Fitting a minibinder to a pentapeptide repeat protein

A phenylalanine, one of four crowded into a short stretch of loop, presents its ring at this site on a pentapeptide repeat-containing protein from an unclassified Streptomyces. Around it lie greasy side chains, arginines and backbone available for hydrogen bonding.

The target, possibly one domain of the full protein: MPRHSNFRFAFFTGADLRDAGLENFDLSGASLDNANMSGVKLPNADLRHAFLGGANLTNARLGAADMTGADLGGANLHNAHLSRPRKPVRPTRAPT

The starting binder, a helical chain of 83 residues: MSAYKKMINMSDEEIDKLVEENFSDYDEEVKKILKIGYKAFFKLARENFEAKFKELEKRLKKLEEQGSEPSDFFRVLKKLKNQ

A model of the two together, with the target as the first chain:
Amino acid sequence: MPRHSNFRFAFFTGADLRDAGLENFDLSGASLDNANMSGVKLPNADLRHAFLGGANLTNARLGAADMTGADLGGANLHNAHLSRPRKPVRPTRAPT
Amino acid sequence: MSAYKKMINMSDEEIDKLVEENFSDYDEEVKKILKIGYKAFFKLARENFEAKFKELEKRLKKLEEQGSEPSDFFRVLKKLKNQ
Repeated sequence: MPRHSNFRFAFFTGADLRDAGLENFDLSGASLDNANMSGVKLPNADLRHAFLGGANLTNARLGAADMTGADLGGANLHNAHLSRPRKPVRPTRAPT
Repeated sequence: MSAYKKMINMSDEEIDKLVEENFSDYDEEVKKILKIGYKAFFKLARENFEAKFKELEKRLKKLEEQGSEPSDFFRVLKKLKNQ
């Protein structure tokens, strides 16, 4: 069973989350603006309505993450793995 | 406001200790994420005091209206606010 962690509305603006394991995390409504999330592992994470503007999501693993209503304006998704994601509110620069 | 002033003055070591004390039975990866989040928030709060305190209060009120257990991120902050 994947870990269950409740980070609803948490603040990670500008945080260094490189290569972090966030599988199954509840990050709904969280502020992740400008966070360095390169290589982050977010499979099955709940990112509904999260603020990801300008976040570095290069090489991120986002399989089955729920990004409904998330704001990804200016986020960098180069080489991100997005199989079966829920739709974000704003388009990404480099979807895969 | 006094509780928030204590929070933004905590050193990185004090934040690490607080997380270890309040989340001792959590996975190390989850505790690592809690530490990262608190340090990032307090850094921004020191730079943008009033705006960050207002945002924190708004999010705590929203969680209370939902009637559920505090999120992991806010559990310690709520305890400190009530001191």

At the outset, the binder's third helix lies against target F7, F11 and L17, its fourth covers F9 and F11, and its fifth meets N6 and F9 through F11. Every structure here is predicted, and every verdict on binding is computed from those structures, not measured. Each design edits the best one so far, called the parent.

Is the A40N design predicted to bind at least as well as the parent?

Result: Yes, it roughly matches it. In helix 3, the asparagine keeps alanine's contact with target A15 and hydrogen-bonds to the backbone of T13. Binder L44 loses its contact with T13, which may offset the gain. The parent stays.

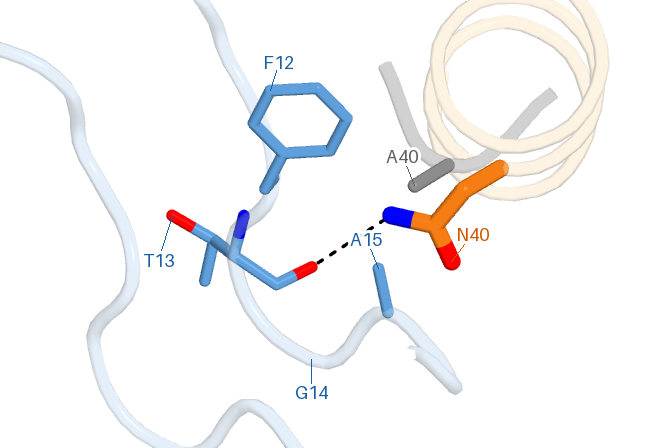
A40N beside target T13 and A15, with the old side chain gray, the new one orange and target residues blue. The close-ups each come from a single predicted structure, whose polar contacts are dashed; the text counts only contacts that most of the models share.

What does A40N+L63D+R75K do to predicted affinity?

Result: It raises it, and this becomes the parent. N40 makes the same backbone bond. In helix 4, position 63 trades leucine's contact with target F9 for a salt bridge to R8, while binder Q66 settles against both. Position 75 has no steady contact either way. Since A40N alone was neutral, the new charge pair is the likeliest explanation, though it is not tested alone.

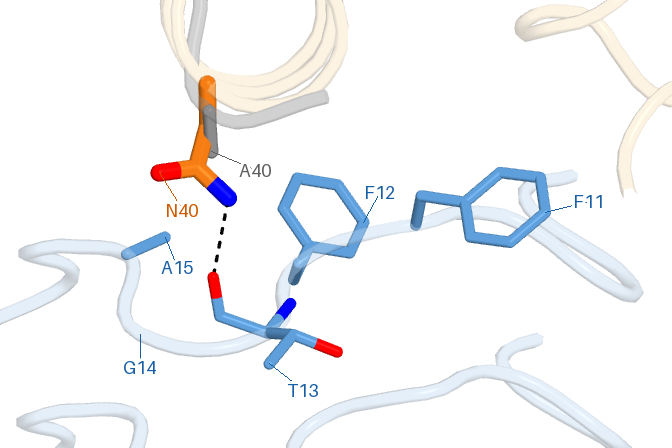
A40N with target F11 through A15.

Is R59K+F74Y predicted to be better, worse or the same?

Result: Worse. Binder R59, in helix 4, hydrogen-bonds to target S31 and the backbone of F9 and A10 while lying against F9 and F11. Lysine, lacking arginine's broad, flat head, keeps only the F11 contact. Y74, in helix 5, adds a bond to the F9 backbone, apparently too little to compensate.

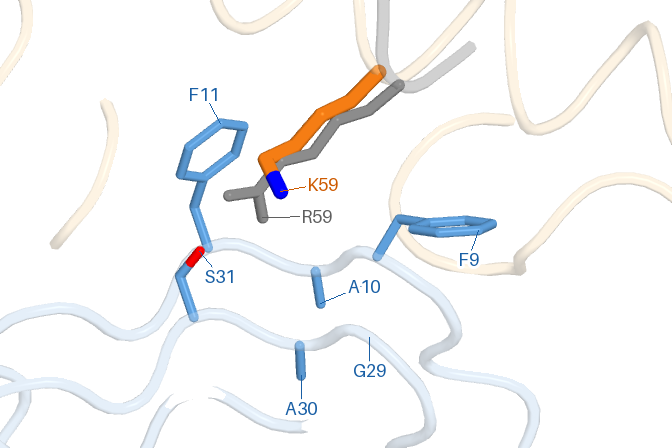
R59K near target F9, A10, F11 and S31.

What does N48D do to binding in the model?

Result: Nothing notable. Neither residue at this binder loop position steadily touches the target, so the added charge has no evident partner. The edit is not kept.

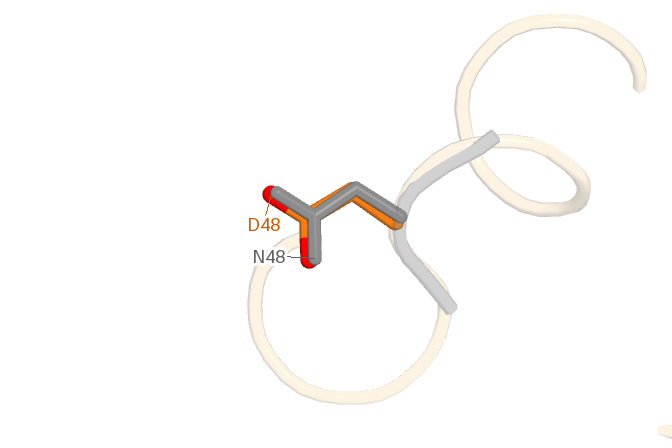
N48D, with no target residue close enough to draw.

With E55I+Q66E+F74Y, is the binder predicted to become less sticky?

Result: Yes, less sticky. All three positions let go: 55 of target F11, 66 of R8 and F9, and 74 of F9. Even the glutamate finds no steady pairing with R8. Binder Y26 and V30 also leave target H4, and R59 loses its bond to A10. The blame cannot be pinned on one edit.

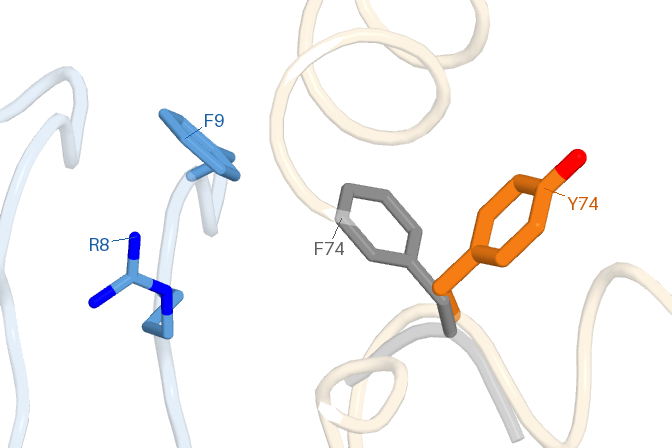
F74Y near target R8 and F9.

Does I36H make this a better binder in the prediction?

Result: No, a far worse one. The isoleucine in helix 3 rests on target L17, whereas histidine only grazes A15 and D16. Binder I33 picks up L17 but gives up F7. A polar ring seems a poor substitute in this greasy patch.

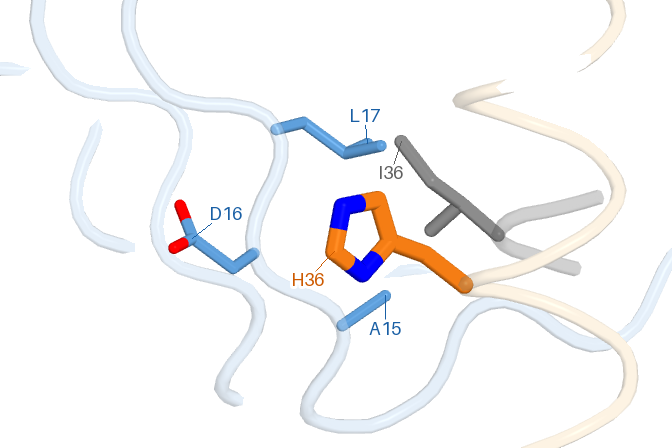
I36H with target A15, D16 and L17.

Does E55K+F74L clear the bar set by the parent?

Result: Yes, it is predicted to surpass it, and becomes the new parent. K55 in helix 4 still lies on target F11, and L74 still touches F9. Binder P70 gains a backbone-mediated bond to target N6, while Q66 loses contact with R8. These small shifts do not clearly explain the gain or show which edit drives it.

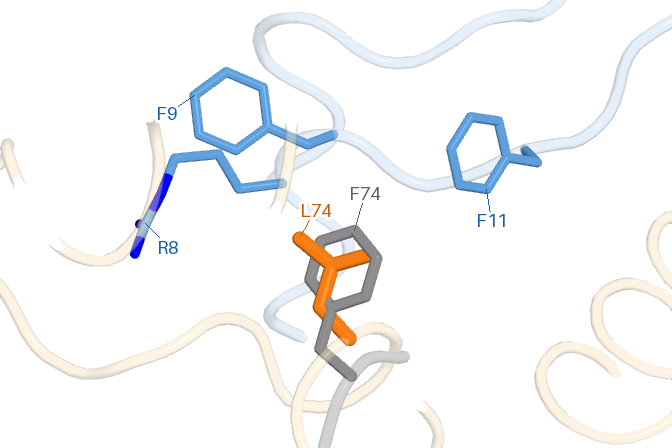
F74L near target R8, F9 and F11.

What happens to computed affinity with D72N?

Result: It rises, and the edit is carried forward. At the start of helix 5, position 72 keeps its backbone-to-backbone bond with target N6 and adds bonds to the backbone of R3, H4 and N6. Asparagine can donate hydrogen bonds to carbonyls where aspartate cannot, which plausibly explains the gain. Binder D25 also forms a salt bridge with target R3.

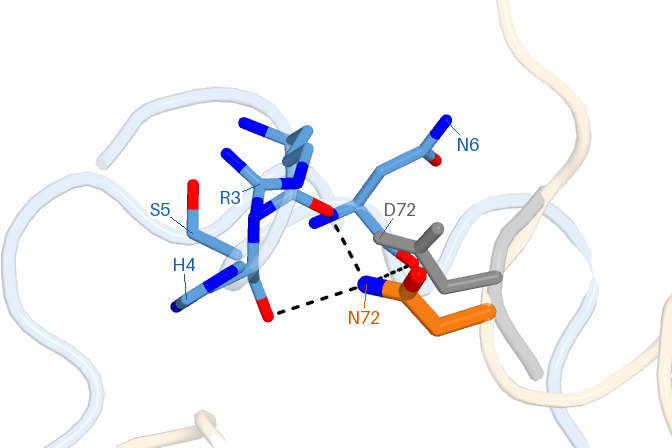
D72N with target R3 through N6.

How does E69D+F73L compare with the parent?

Result: It is predicted to be far worse, and the model cannot place the binder reliably. In the parent, loop residue E69 touches target R3 and bonds to N6 and R8 through backbone, while F73 in helix 5 covers A10 and F11. Both replacements are smaller, and either could fall short of its partners.

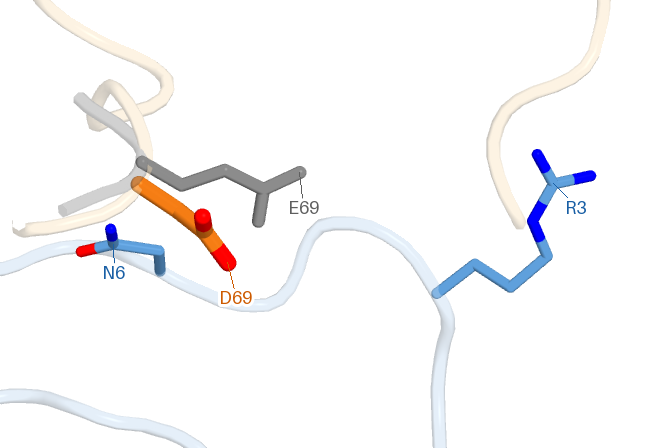
E69D near target R3 and N6.

What is L44F expected to do to binding?

Result: It weakens it greatly. The ring in helix 3 keeps leucine's contact with target T13 and also reaches F11. But binder K55 leaves F11, R59 loses its bond to the F9 backbone, and the D25 salt bridge breaks. The extra bulk probably crowds out useful neighbours.

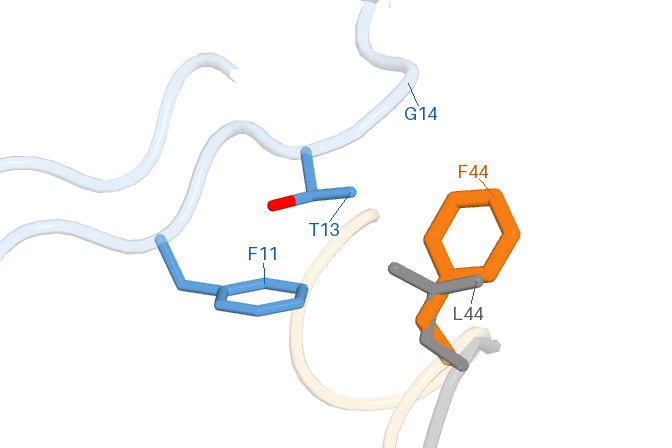
L44F with target F11, T13 and G14.

Does K55L+E69S make the modelled binder less sticky?

Result: Yes, it does. Leucine still touches target F11, and serine retains the backbone-mediated bonds to N6 and R8. However, the short serine no longer reaches R3, and binder N72 loses one bond to N6. The damage seems to centre on that end of the site.

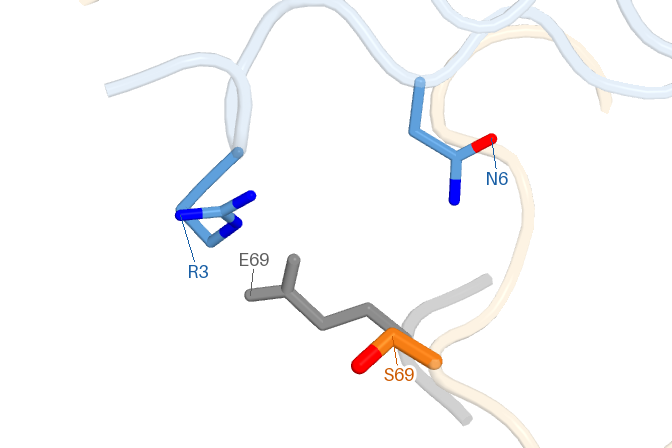
E69S near target R3 and N6.

Is Y26H+E29T+P70S predicted to make a better binder?

Result: No, a far worse one, in a shifted pose. Loop residue 26 loses target H4, and position 29 in helix 3 trades its bond to G21 for contact with F25. S70 bonds to the backbone of R8 and A10 in place of proline's link to N6. Other new contacts appear, but the binder's D25 salt bridge, L44 contact with T13 and K55 contact with F11 all go.

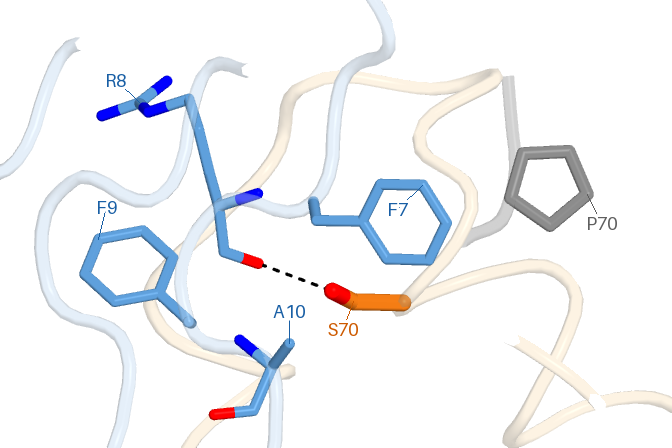
P70S near target F7 through A10, with the old binder laid onto the new pose.

Does the K55Y design at least equal the parent?

Result: No, its predicted binding falls far short. Tyrosine leaves target F11 and merely brushes F9 and S31. Binder R59 loses F11 and its bond to F9, and the D25 salt bridge disappears. The large ring likely disturbs the neighbouring arginine.

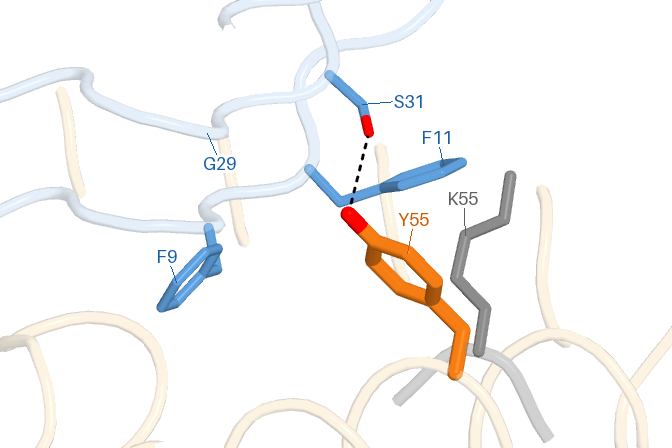
K55Y with target F9, F11, G29 and S31.

What does N40L+L56F+D63E do to predicted affinity?

Result: It reduces it sharply, leaving no trustworthy pose. The edits remove the amide that bonds to target T13, enlarge a helix 4 leucine lying on F11, and lengthen the acid paired with R8. Crowding at F11 is one possibility, but the three effects cannot be separated.

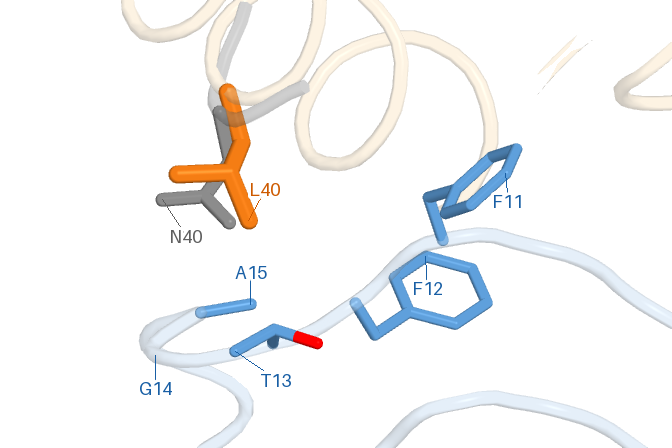
N40L with target F11 through A15.

Is E69S on its own predicted to be better, worse or the same?

Result: Worse. Again the backbone-mediated bonds survive and the contact with target R3 goes. Binder V30 gains S5, but Y26 leaves H4 and N72 loses bonds to H4 and N6. Glutamate's length and charge probably help hold this positively charged end in place. This edit could account for the earlier K55L+E69S loss by itself.

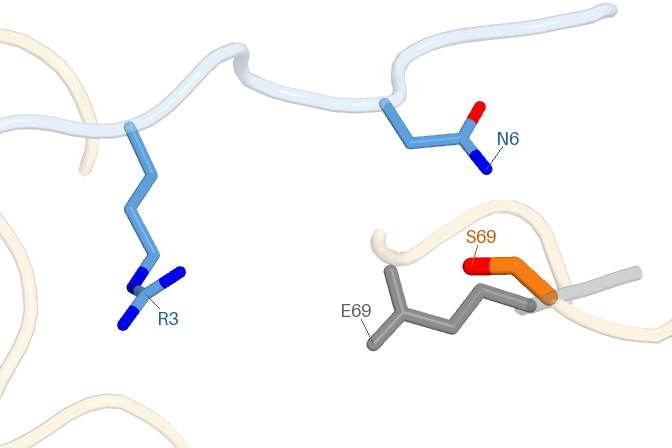
E69S alone, near target R3 and N6.

What does L34I do to modelled binding?

Result: It weakens it greatly. Both isomers touch target F7 from helix 3, and binder L74 even gains F11. Yet E29 loses its bond to G21, and N72 loses bonds to H4 and N6. Branching nearer the backbone may change how the helix sits, though the local contact does not explain so large a drop.

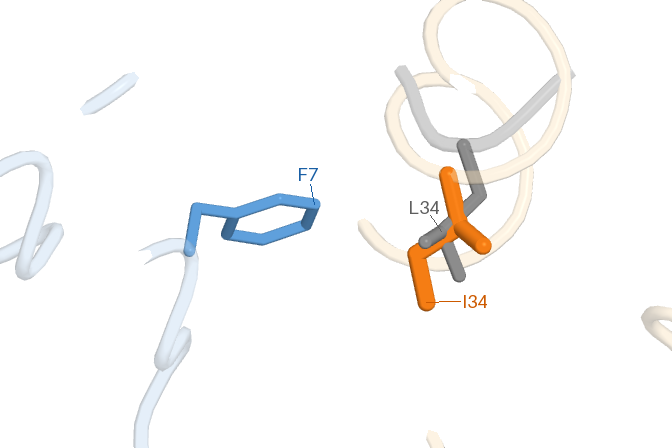
L34I beside target F7.

With R59K+P70A, is the binder expected to lose stickiness?

Result: Yes, a great deal, and no dependable pose emerges. Lysine replaces the arginine that ties together target F9, F11 and S31, while alanine replaces the rigid loop proline linked to N6. Both designs carrying R59K do worse, as do both that replace P70, but neither position is tested alone.

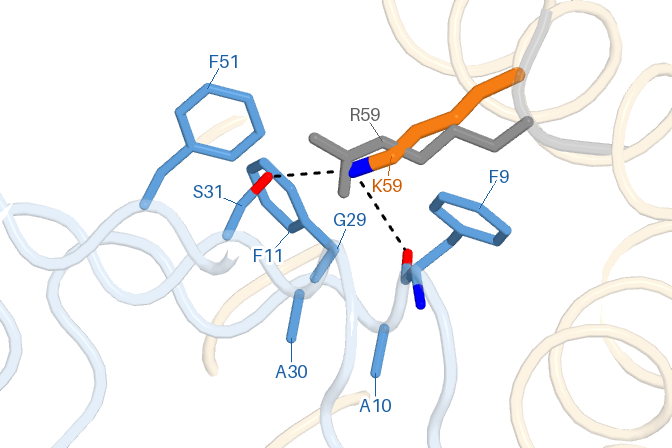
R59K with target F9 through F11, G29 through S31, and F51.

The best design is therefore the one completed by D72N, carrying A40N+E55K+L63D+D72N+F74L+R75K. It is predicted to bind far better than the start, with a confidently modelled interface.

Its sequence: MSAYKKMINMSDEEIDKLVEENFSDYDEEVKKILKIGYKNFFKLARENFEAKFKKLEKRLKKDEEQGSEPSNFLKVLKKLKNQ

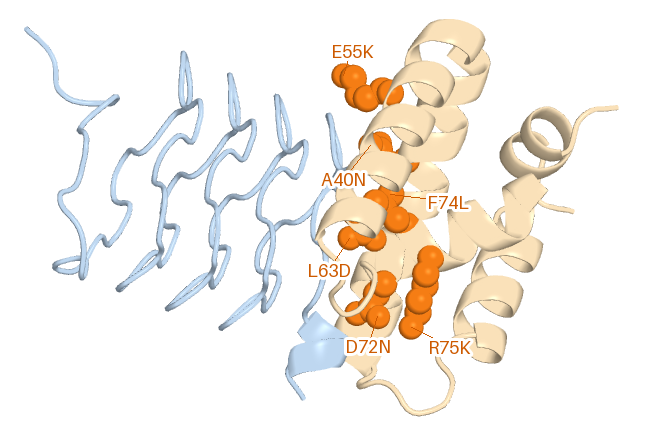
The final complex, with the target pale blue, the binder pale orange and changed side chains as orange spheres.

So what does this target want? The predictions favor a closely fitted greasy surface: binder I33 and L34 on target F7, I36 on L17, L44 on T13, F41, L56 and F73 on F11, and L74 on F9. Beside these, they favor a slender lysine at 55 and an arginine at 59 that both covers rings and donates hydrogen bonds.

Around the edge, they favor asparagine at 72 to bond with the target's backbone, glutamate at 69 against R3, and probably proline at 70. Aspartates at 25 and 63 pair with target R3 and R8, while position 40 accepts alanine or asparagine.

They disfavor aromatic rings at 44 and 55, histidine at 36, a short serine at 69, and even isoleucine for leucine at 34. A new contact is worth little here if the contacts around it give way.